# Supplementary Note: Sequence determinants of a nanobody interface on a bacterial J domain

## Target surface and starting complex

The surface covered by the binder lies on two helical stretches of the target and the loop between them. The first stretch supplies R51, Y54, K55, A58 and S59, the loop supplies H62, P63, D64 and K65, and the second stretch supplies K69, M72, Q73, N76, Y79, E80 and R83. It is a mixed surface: basic at R51, K55, K65, K69 and R83, acidic at D64 and E80, with Y54, M72 and Y79 offering less polar area. The target is a J domain-containing protein from Gammaproteobacteria, and H62, P63 and D64 form the HPD motif through which J domains stimulate Hsp70 partners.

Target sequence: MNELKGDLVAAENEINLLNSQLNYKKSTENNNLCDLDILGYEIHPSSHELRKRYKNLASIYHPDKGGSKVMMQRLNDAYEKLRRKVA

The binder is a nanobody, numbered sequentially along its chain rather than by an antibody scheme.

Starting nanobody: QVQLVESGGGSVQAGGSLRLSCVASGDTDDVNTMGWFRQAPGKEREGVAALDLLFGSTYYADSVKGRFTVSLDNAKNTVYLQMNSLKPEDTALYYCAAALVPPVSNDFSINWNYWGQGTQVTVSA

Folding the sequences together gives this model.
């Protein structure tokens, strides 16, 4: 099967994780982080892009995968709010 | 929108078994969790079981652990609740529910966005 495709998925996951961690750190420092920043967007994405990014981050942050419960809860809150605005 | 339709309820004697089904239709791409709740007359609605569609994790209330099993048939967009060793205390209206986000713990405290109308389960002594 295609090992290069697996490497690309792993790299994308790491980038998304690092961006989300950076935005969370900014939130704890200034208390004004918006939901878009948690998901790594400057402007509101399409519904499809939002779901894809959410699923990617969820697969990393979920406690069953060794991730942070606090970050997973914050991610869920952000996703639910952004989903309402997209609709 | 997501529509949820439950089936499989009925009356059974204690110790018996029932299998509830919940068929999801509509914009199901957004659904990342399906679960079951129940409410007996005069009581608060409580979570029973949930299935995380992203990771396959299952969650159960302590009162049903070991007796109930939640499972998924992807081909039919259907979640099941297999209820074994039923007790009179399991008598309730059972609701299927769906959420955009997976649970992070066994407390069922996520937002449940879609609900079915319920199917009655009655367990006689």
């Amino acid at each position: 099967m295609n090992e290069l495709k697996g490497d690309l998925v792993a790299a994308e996951n790491e980038i998304n994780l690092l961006n989300s961690q950076l935005n969370y750190k900014k939130s704890t420092e200034n208390n004004n982080l918006c939901d878009l920043d948690i998901l790594g967007y400057e402007i509101h994405p399409s519904s499809h892009e939002l779901r894809k990014r959410y699923k990617n981050l969820a697969s990393i942050y979920h406690p069953d995968k060794g991730g942070s419960k606090v970050m997973m809860q914050r991610l869920n809150d952000a996703y639910e709010k952004l989903r309402r605005k997209v609709a | 929108q997501v529509q949820l339709v439950e089936s499989g309820g009925g009356s059974v004697q204690a110790g018996g078994s029932l299998r509830l089904s919940c068929v999801a239709s509509g914009d199901t791409d957004d659904v990342n969790t399906m679960g079951w709740f129940r409410q007996a007359p005069g009581k608060e609605r409580e979570g029973v079981a949930a299935l995380d569609l992203l990771f396959g994790s299952t969650y159960y209330a302590d009162s049903v652990k070991g007796r109930f099993t939640v499972s998924l048939d992807n081909a039919k967009n259907t979640v099941y609740l297999q209820m074994n060793s039923l007790k009179p205390e399991d008598t309730a209206l059972y609701y299927c529910a769906a959420a955009l986000v997976p649970p992070v713990s066994n407390d069922f405290s996520i937002n449940w966005n879609y609900w079915g109308q319920g199917t009655q389960v009655t367990v006689s002594a």

In the starting model, CDR1 residue D30 formed salt bridges with target R51 and R83. In CDR2, L54 lay against K55, F55 covered A58, S59, H62 and K65, and S57 hydrogen-bonded to D64, while D52 placed a second negative charge near that same aspartate. In CDR3, V101 contacted N76 and E80, P102 and V104 met the second helical stretch, P103 hydrogen-bonded to H62 through its backbone, and N111 hydrogen-bonded to E80.

All structures and all gains, losses and ties described here are computed estimates, not measurements.

## CDR3 against N76, E80 and R83

Trial 1 made the replacement L100F in CDR3. L100 had only grazed Y54, Y79 and R83 of the target. The variant outperformed the starting design in silico and became the current lead. F100 now rested against R83, and binder residue D30 also gained contact with that arginine. Fuller coverage of R83 by a larger side chain is the likely reason.

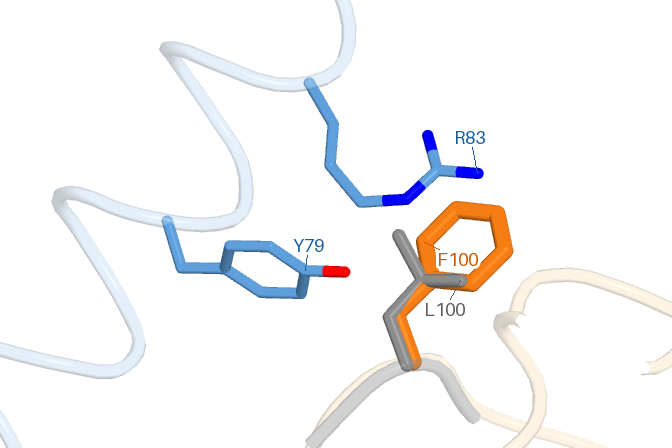
L100F beside target residues Y79 and R83, with the old side chain in gray, the new one in orange and the target's residues in blue. Here and below, any dashes link polar atoms that lie close in one sampled model; the discussion ignores those that don't recur across predictions.

Trial 2 combined F100Y + V101F. In the current lead, F100 lay on R83, and V101 filled the space beside N76 and E80. The pair was predicted to bind far worse, and the lead was kept. The model gave no reliable placement for either new side chain, so the contacts do not explain the drop, nor can it be assigned to one replacement.

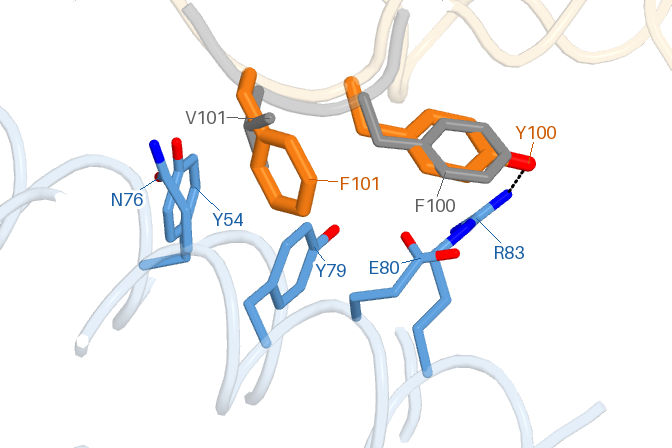
F100Y and V101F near target residues Y54, N76, Y79, E80 and R83.

Trial 3 tested V101L alone, again at the residue contacting N76 and E80. Predicted affinity fell sharply, leaving the lead unchanged. No dependable pose was available for L101. Leucine is as hydrophobic as valine but longer, so a tight fit at this position may be the issue.

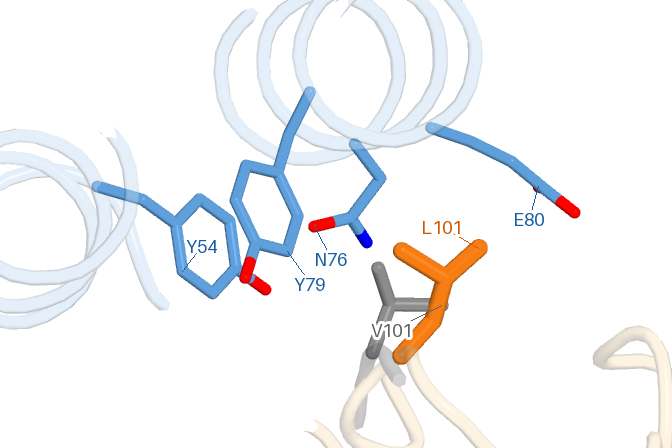
V101L near target residues Y54, N76, Y79 and E80.

Trial 4 joined S57R + V101A. S57, in CDR2, hydrogen-bonded to D64; V101 held its place against N76 and E80. This combination was also predicted to impair binding severely, and it was not carried forward. Neither R57 nor A101 was placed with confidence. Alanine would leave less side chain to meet N76 and E80, but the effect of the accompanying arginine cannot be separated from it.

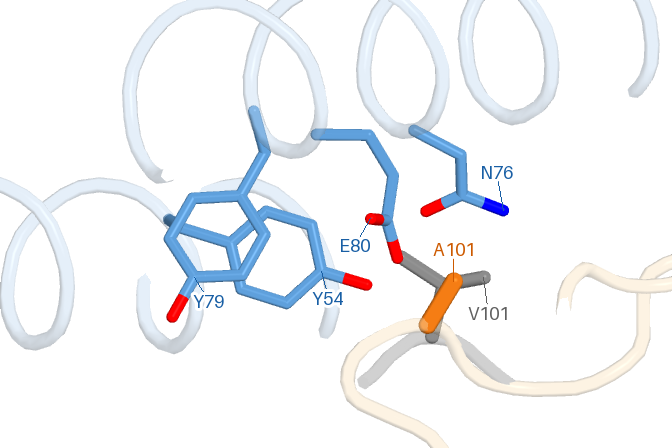
V101A near target residues Y54, N76, Y79 and E80.

Trial 5 combined D29S + N111P. CDR1 residue D29 made slight contact with R51, whereas N111 both touched and hydrogen-bonded to E80. The double variant underperformed the current lead in silico, by a clear but less drastic margin, and was set aside. The new contacts could not be resolved. Proline has no side-chain amide with which to replace asparagine's hydrogen bond, a possible contributor, although the two replacements were not tested apart.

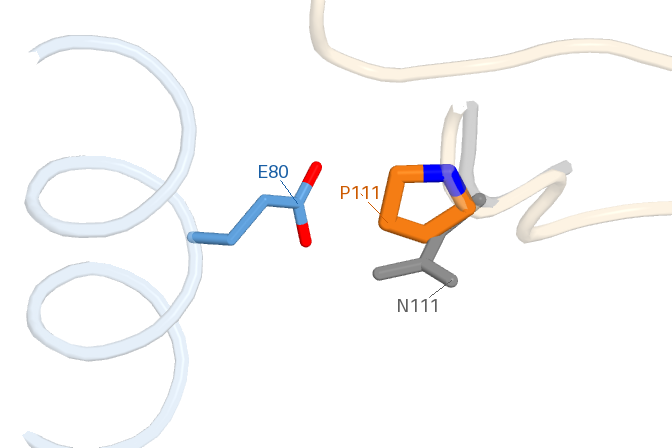
N111P near target residue E80.

## CDR2 over the HPD loop, with neighboring CDR3 contacts

Trial 6 made the replacement D52L in CDR2. In the current lead, D52 just reached H62, and in the starting model its charge had sat close to the like-charged D64. The change was predicted to improve binding, and D52L joined L100F in the new lead. L52 itself made only light contact with H62 and D64, but binder residue Y59 now lay against D64. N111 lost its contact and hydrogen bond with E80, so the gain came despite a local cost. Removing a negative charge near D64 is a plausible explanation.

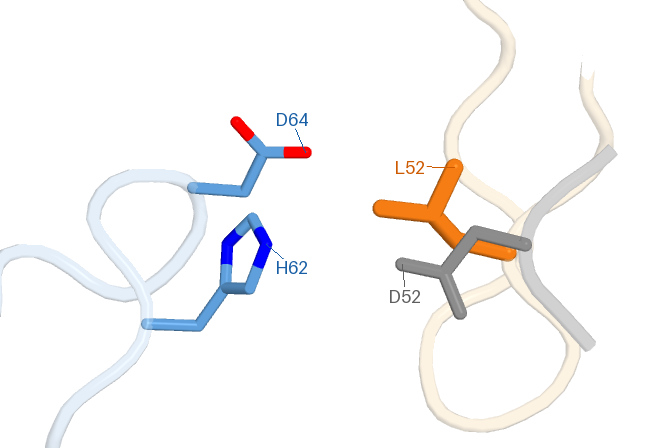
D52L near target residues H62 and D64.

Trial 7 returned to the residue beside N76 and E80 with V101Y. The variant was predicted to bind far worse than the current lead, which stayed in place. Y101 had no trustworthy modelled position. Its bulky ring may be too large for the space valine occupied, in keeping with the result for leucine.

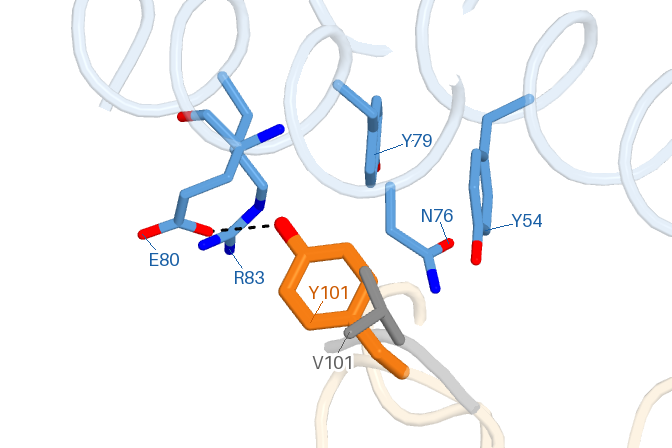
V101Y near target residues Y54, N76, Y79, E80 and R83.

Trial 8 paired L54Y + S57T, both in CDR2. L54 covered part of K55, and S57 hydrogen-bonded to D64. A large loss of affinity was predicted, and the lead was retained. Neither new residue could be placed reliably. Because threonine keeps serine's hydroxyl, the larger aromatic side chain at 54 is the more obvious suspect, but the pair leaves this unproven.

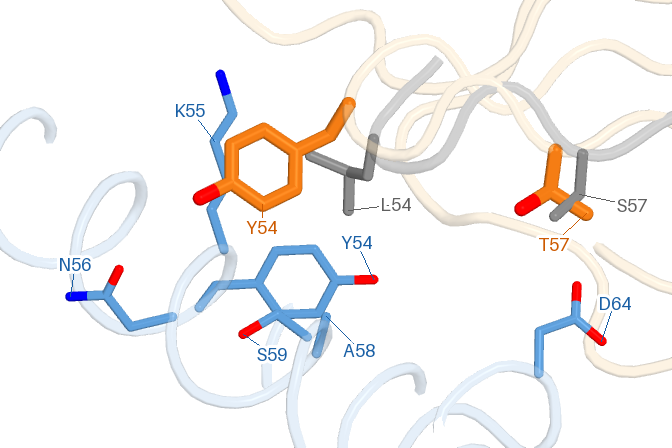
L54Y and S57T near target residues Y54, K55, N56, A58, S59 and D64.

Trial 9 introduced S105D in CDR3, where S105 had only brushed K69. Predicted affinity was essentially unchanged, so the current lead stood. D105 did form a salt bridge with K69, as its charge would suggest. That bridge brought no net predicted benefit, and the contacts alone do not show why.

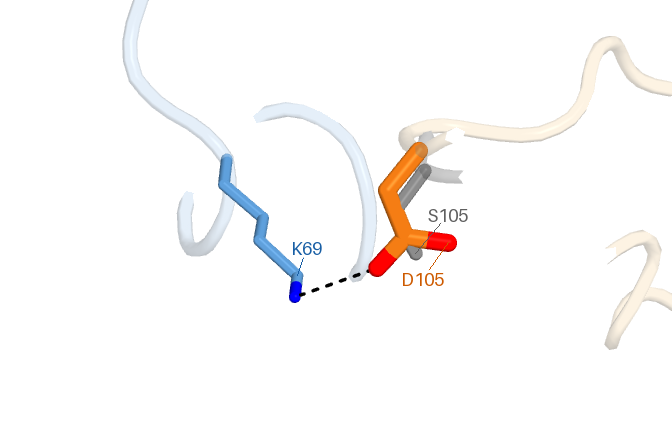
S105D near target residue K69.

## From R51 to the HPD loop

Trial 10 made the replacement D29N in CDR1. D29 had lightly touched R51 and K55. The variant was predicted to bind about as well as the current lead and did not displace it. N29 rested more firmly against R51 but gave up the aspartate's negative charge. These effects may have offset each other.

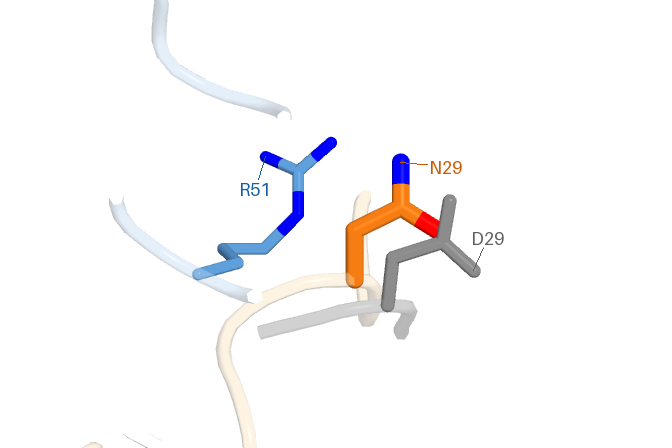
D29N near target residue R51.

Trial 11 placed a large aromatic residue in CDR3 with P103F. P103 met the target through a backbone hydrogen bond to H62. The replacement was expected to reduce affinity greatly, and the lead was unchanged. No credible contacts were seen for F103. Loss of proline's restricted backbone is one likely cause, since it could alter the shape of the loop.

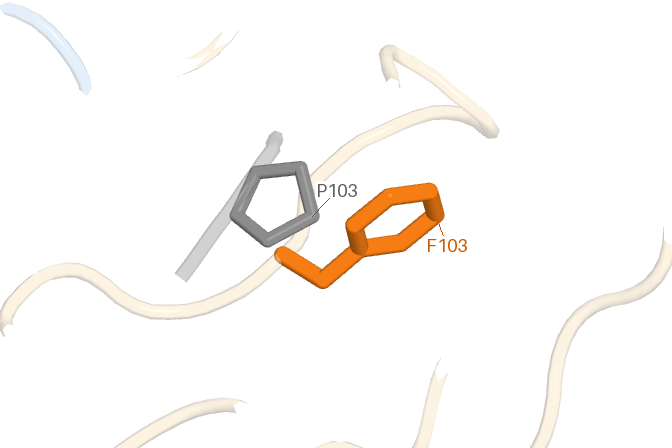
P103F, with no target residue close enough to be drawn.

Trial 12 changed the CDR2 residue hydrogen-bonded to D64, as S57N. In silico it neither outperformed nor underperformed the current lead, which was kept. N57 preserved the hydrogen bond to D64. A different polar side chain evidently served the same role in the model, which probably accounts for the tie.

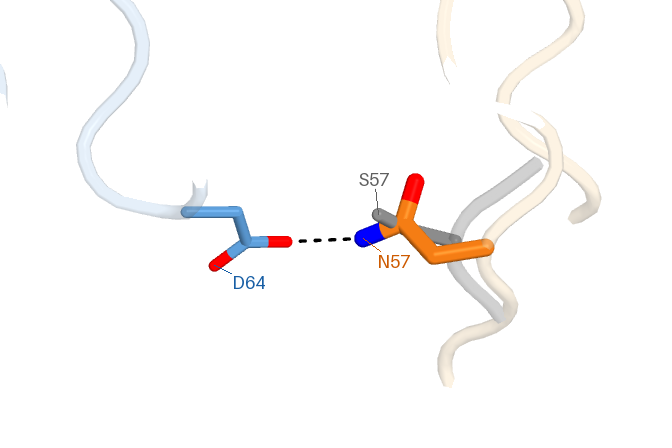
S57N near target residue D64.

Trial 13 put a polar side chain beside N76 and E80 with V101Q. Despite the polar neighbors, predicted affinity dropped steeply, and the current lead remained. Q101 lacked a reliable pose. Glutamine is both longer and more polar than valine, so either poorer fit or lost hydrophobic character could be responsible.

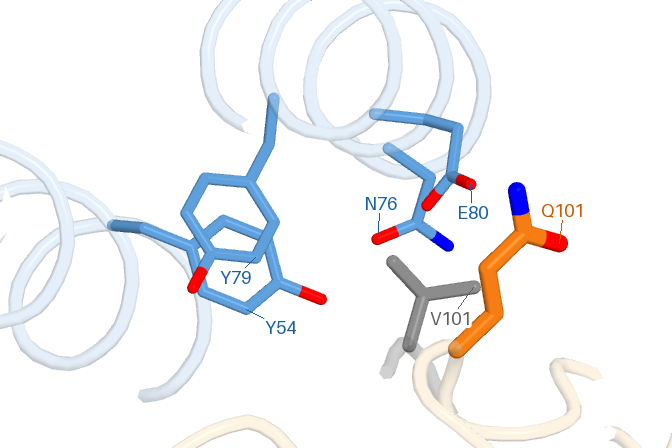
V101Q near target residues Y54, N76, Y79 and E80.

Trial 14 made P103G at the position whose backbone hydrogen-bonded to H62. The variant was predicted to impair binding heavily and was not adopted. G103 gave no dependable contacts. Glycine is small where phenylalanine is large, but both lack proline's backbone restriction, which makes that restriction the likelier requirement.

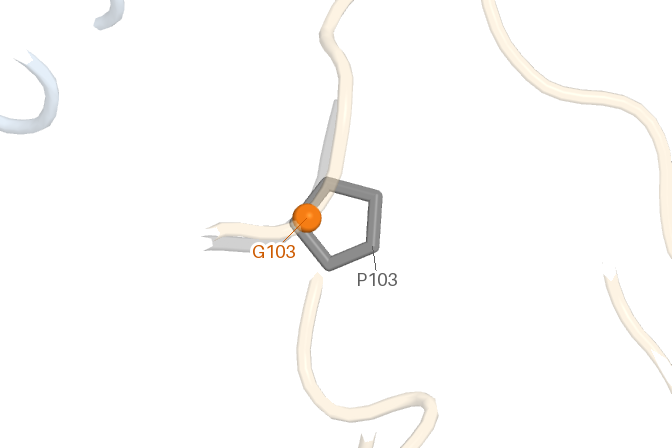
P103G, with no target residue close enough to be drawn.

## The second helical stretch, from K69 to R83

Trial 15 replaced the aromatic residue resting on R83, as F100I. Predicted affinity stayed level, and the current lead was retained. I100 contacted Y79, E80 and R83, while D30 lost its packing against R51. The broader contact may have compensated for that loss; an aromatic ring did not appear essential here.

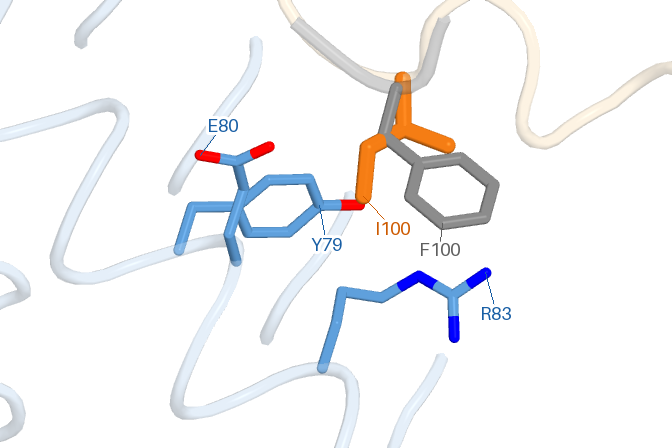
F100I near target residues Y79, E80 and R83.

Trial 16 lengthened a CDR3 side chain with V104L. V104 sat against P63, K69, M72 and Q73. The outcome was a predicted tie, with no change of lead. L104 kept its contacts with K69, M72 and Q73 but lost P63, while binder residue L52 came to rest on H62. Retained hydrophobic contact probably explains the tolerance.

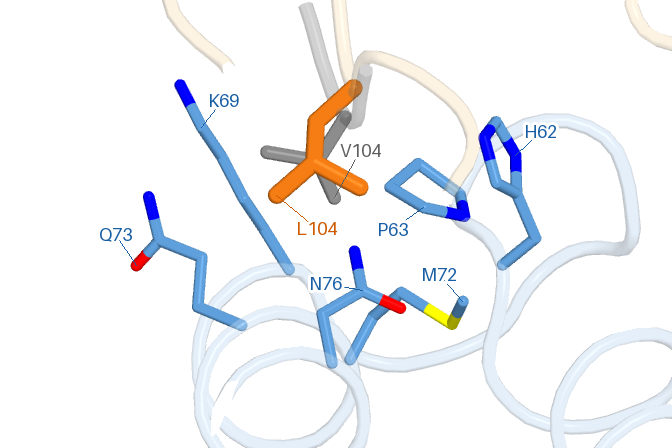
V104L near target residues H62, P63, K69, M72, Q73 and N76.

Trial 17 shortened the same side chain with V104A. Again the variant was predicted to match the current lead, which held its place. A104 still met K69 and M72 but no longer P63 or Q73, and S105 gained contact with K69. That neighboring contact may have helped offset the smaller side chain.

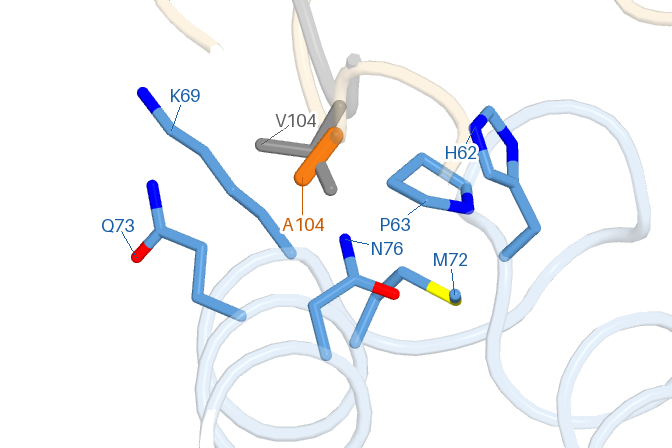
V104A near target residues H62, P63, K69, M72, Q73 and N76.

Trial 18 combined N32H in CDR1 with P102L in CDR3. N32 had skimmed Y54 and K55; P102 touched H62 and M72 and hydrogen-bonded to N76 through its backbone. The pair was expected to enhance affinity by a large margin and became the new lead. H32 lay against Y54, K55 and Y79. L102 kept its earlier contacts and added a backbone hydrogen bond to Y54. V101 also reached Y54, and N111 regained its hydrogen bond to E80. Aromatic contact from H32 and the added hydrophobic bulk of L102 may both have contributed, but their shares are unknown.

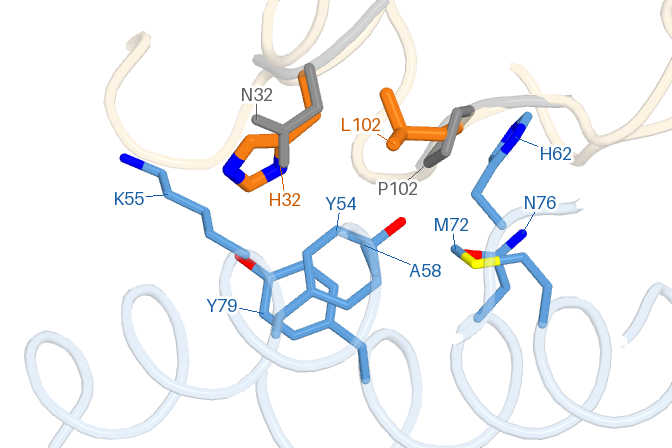
N32H and P102L near target residues Y54, K55, A58, H62, M72, N76 and Y79.

## The resulting complex

The best design overall carried L100F + D52L + N32H + P102L and was predicted to bind far better than the starting nanobody.

Final nanobody: QVQLVESGGGSVQAGGSLRLSCVASGDTDDVHTMGWFRQAPGKEREGVAALLLLFGSTYYADSVKGRFTVSLDNAKNTVYLQMNSLKPEDTALYYCAAAFVLPVSNDFSINWNYWGQGTQVTVSA

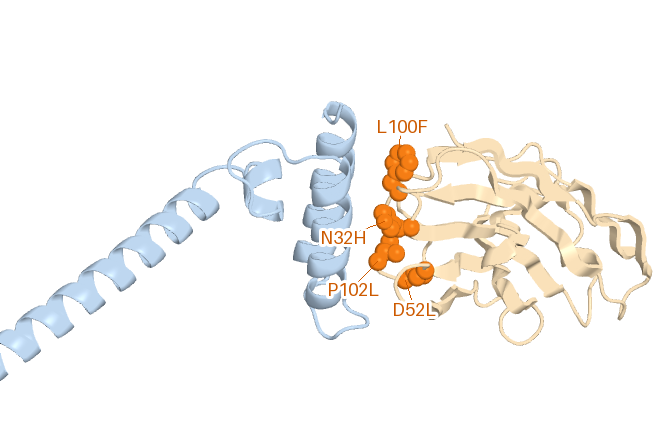
The whole final complex, with the target in pale blue, the binder in pale orange and the side chains that differ from the start as orange spheres.

## What this surface asks of a binder

The predictions favor a compact hydrophobic residue at 101, facing N76 and E80. Valine was the only residue there that held up: leucine, tyrosine and glutamine each failed alone, and phenylalanine and alanine failed in combinations. Proline is favored at 103, where both a larger and a smaller replacement were costly. Position 104 is more forgiving, accepting valine, leucine or alanine against K69 and M72.

Near R83, a hydrophobic side chain at 100 with firm contact is favored, and phenylalanine and isoleucine served equally. D30 suits the basic pair R51 and R83, though it was never varied. Close to D64, the predictions favor a polar hydrogen-bonding residue at 57, serine or asparagine, and no negative charge at 52.

Histidine at 32 and leucine at 102 are favored as a pair over Y54, Y79, H62 and M72; neither is proven alone. Tyrosine at 54 and proline at 111 are best treated with caution, since each appeared only in a losing combination. Finally, an added salt bridge, such as D105 with K69, should not be assumed to raise predicted affinity.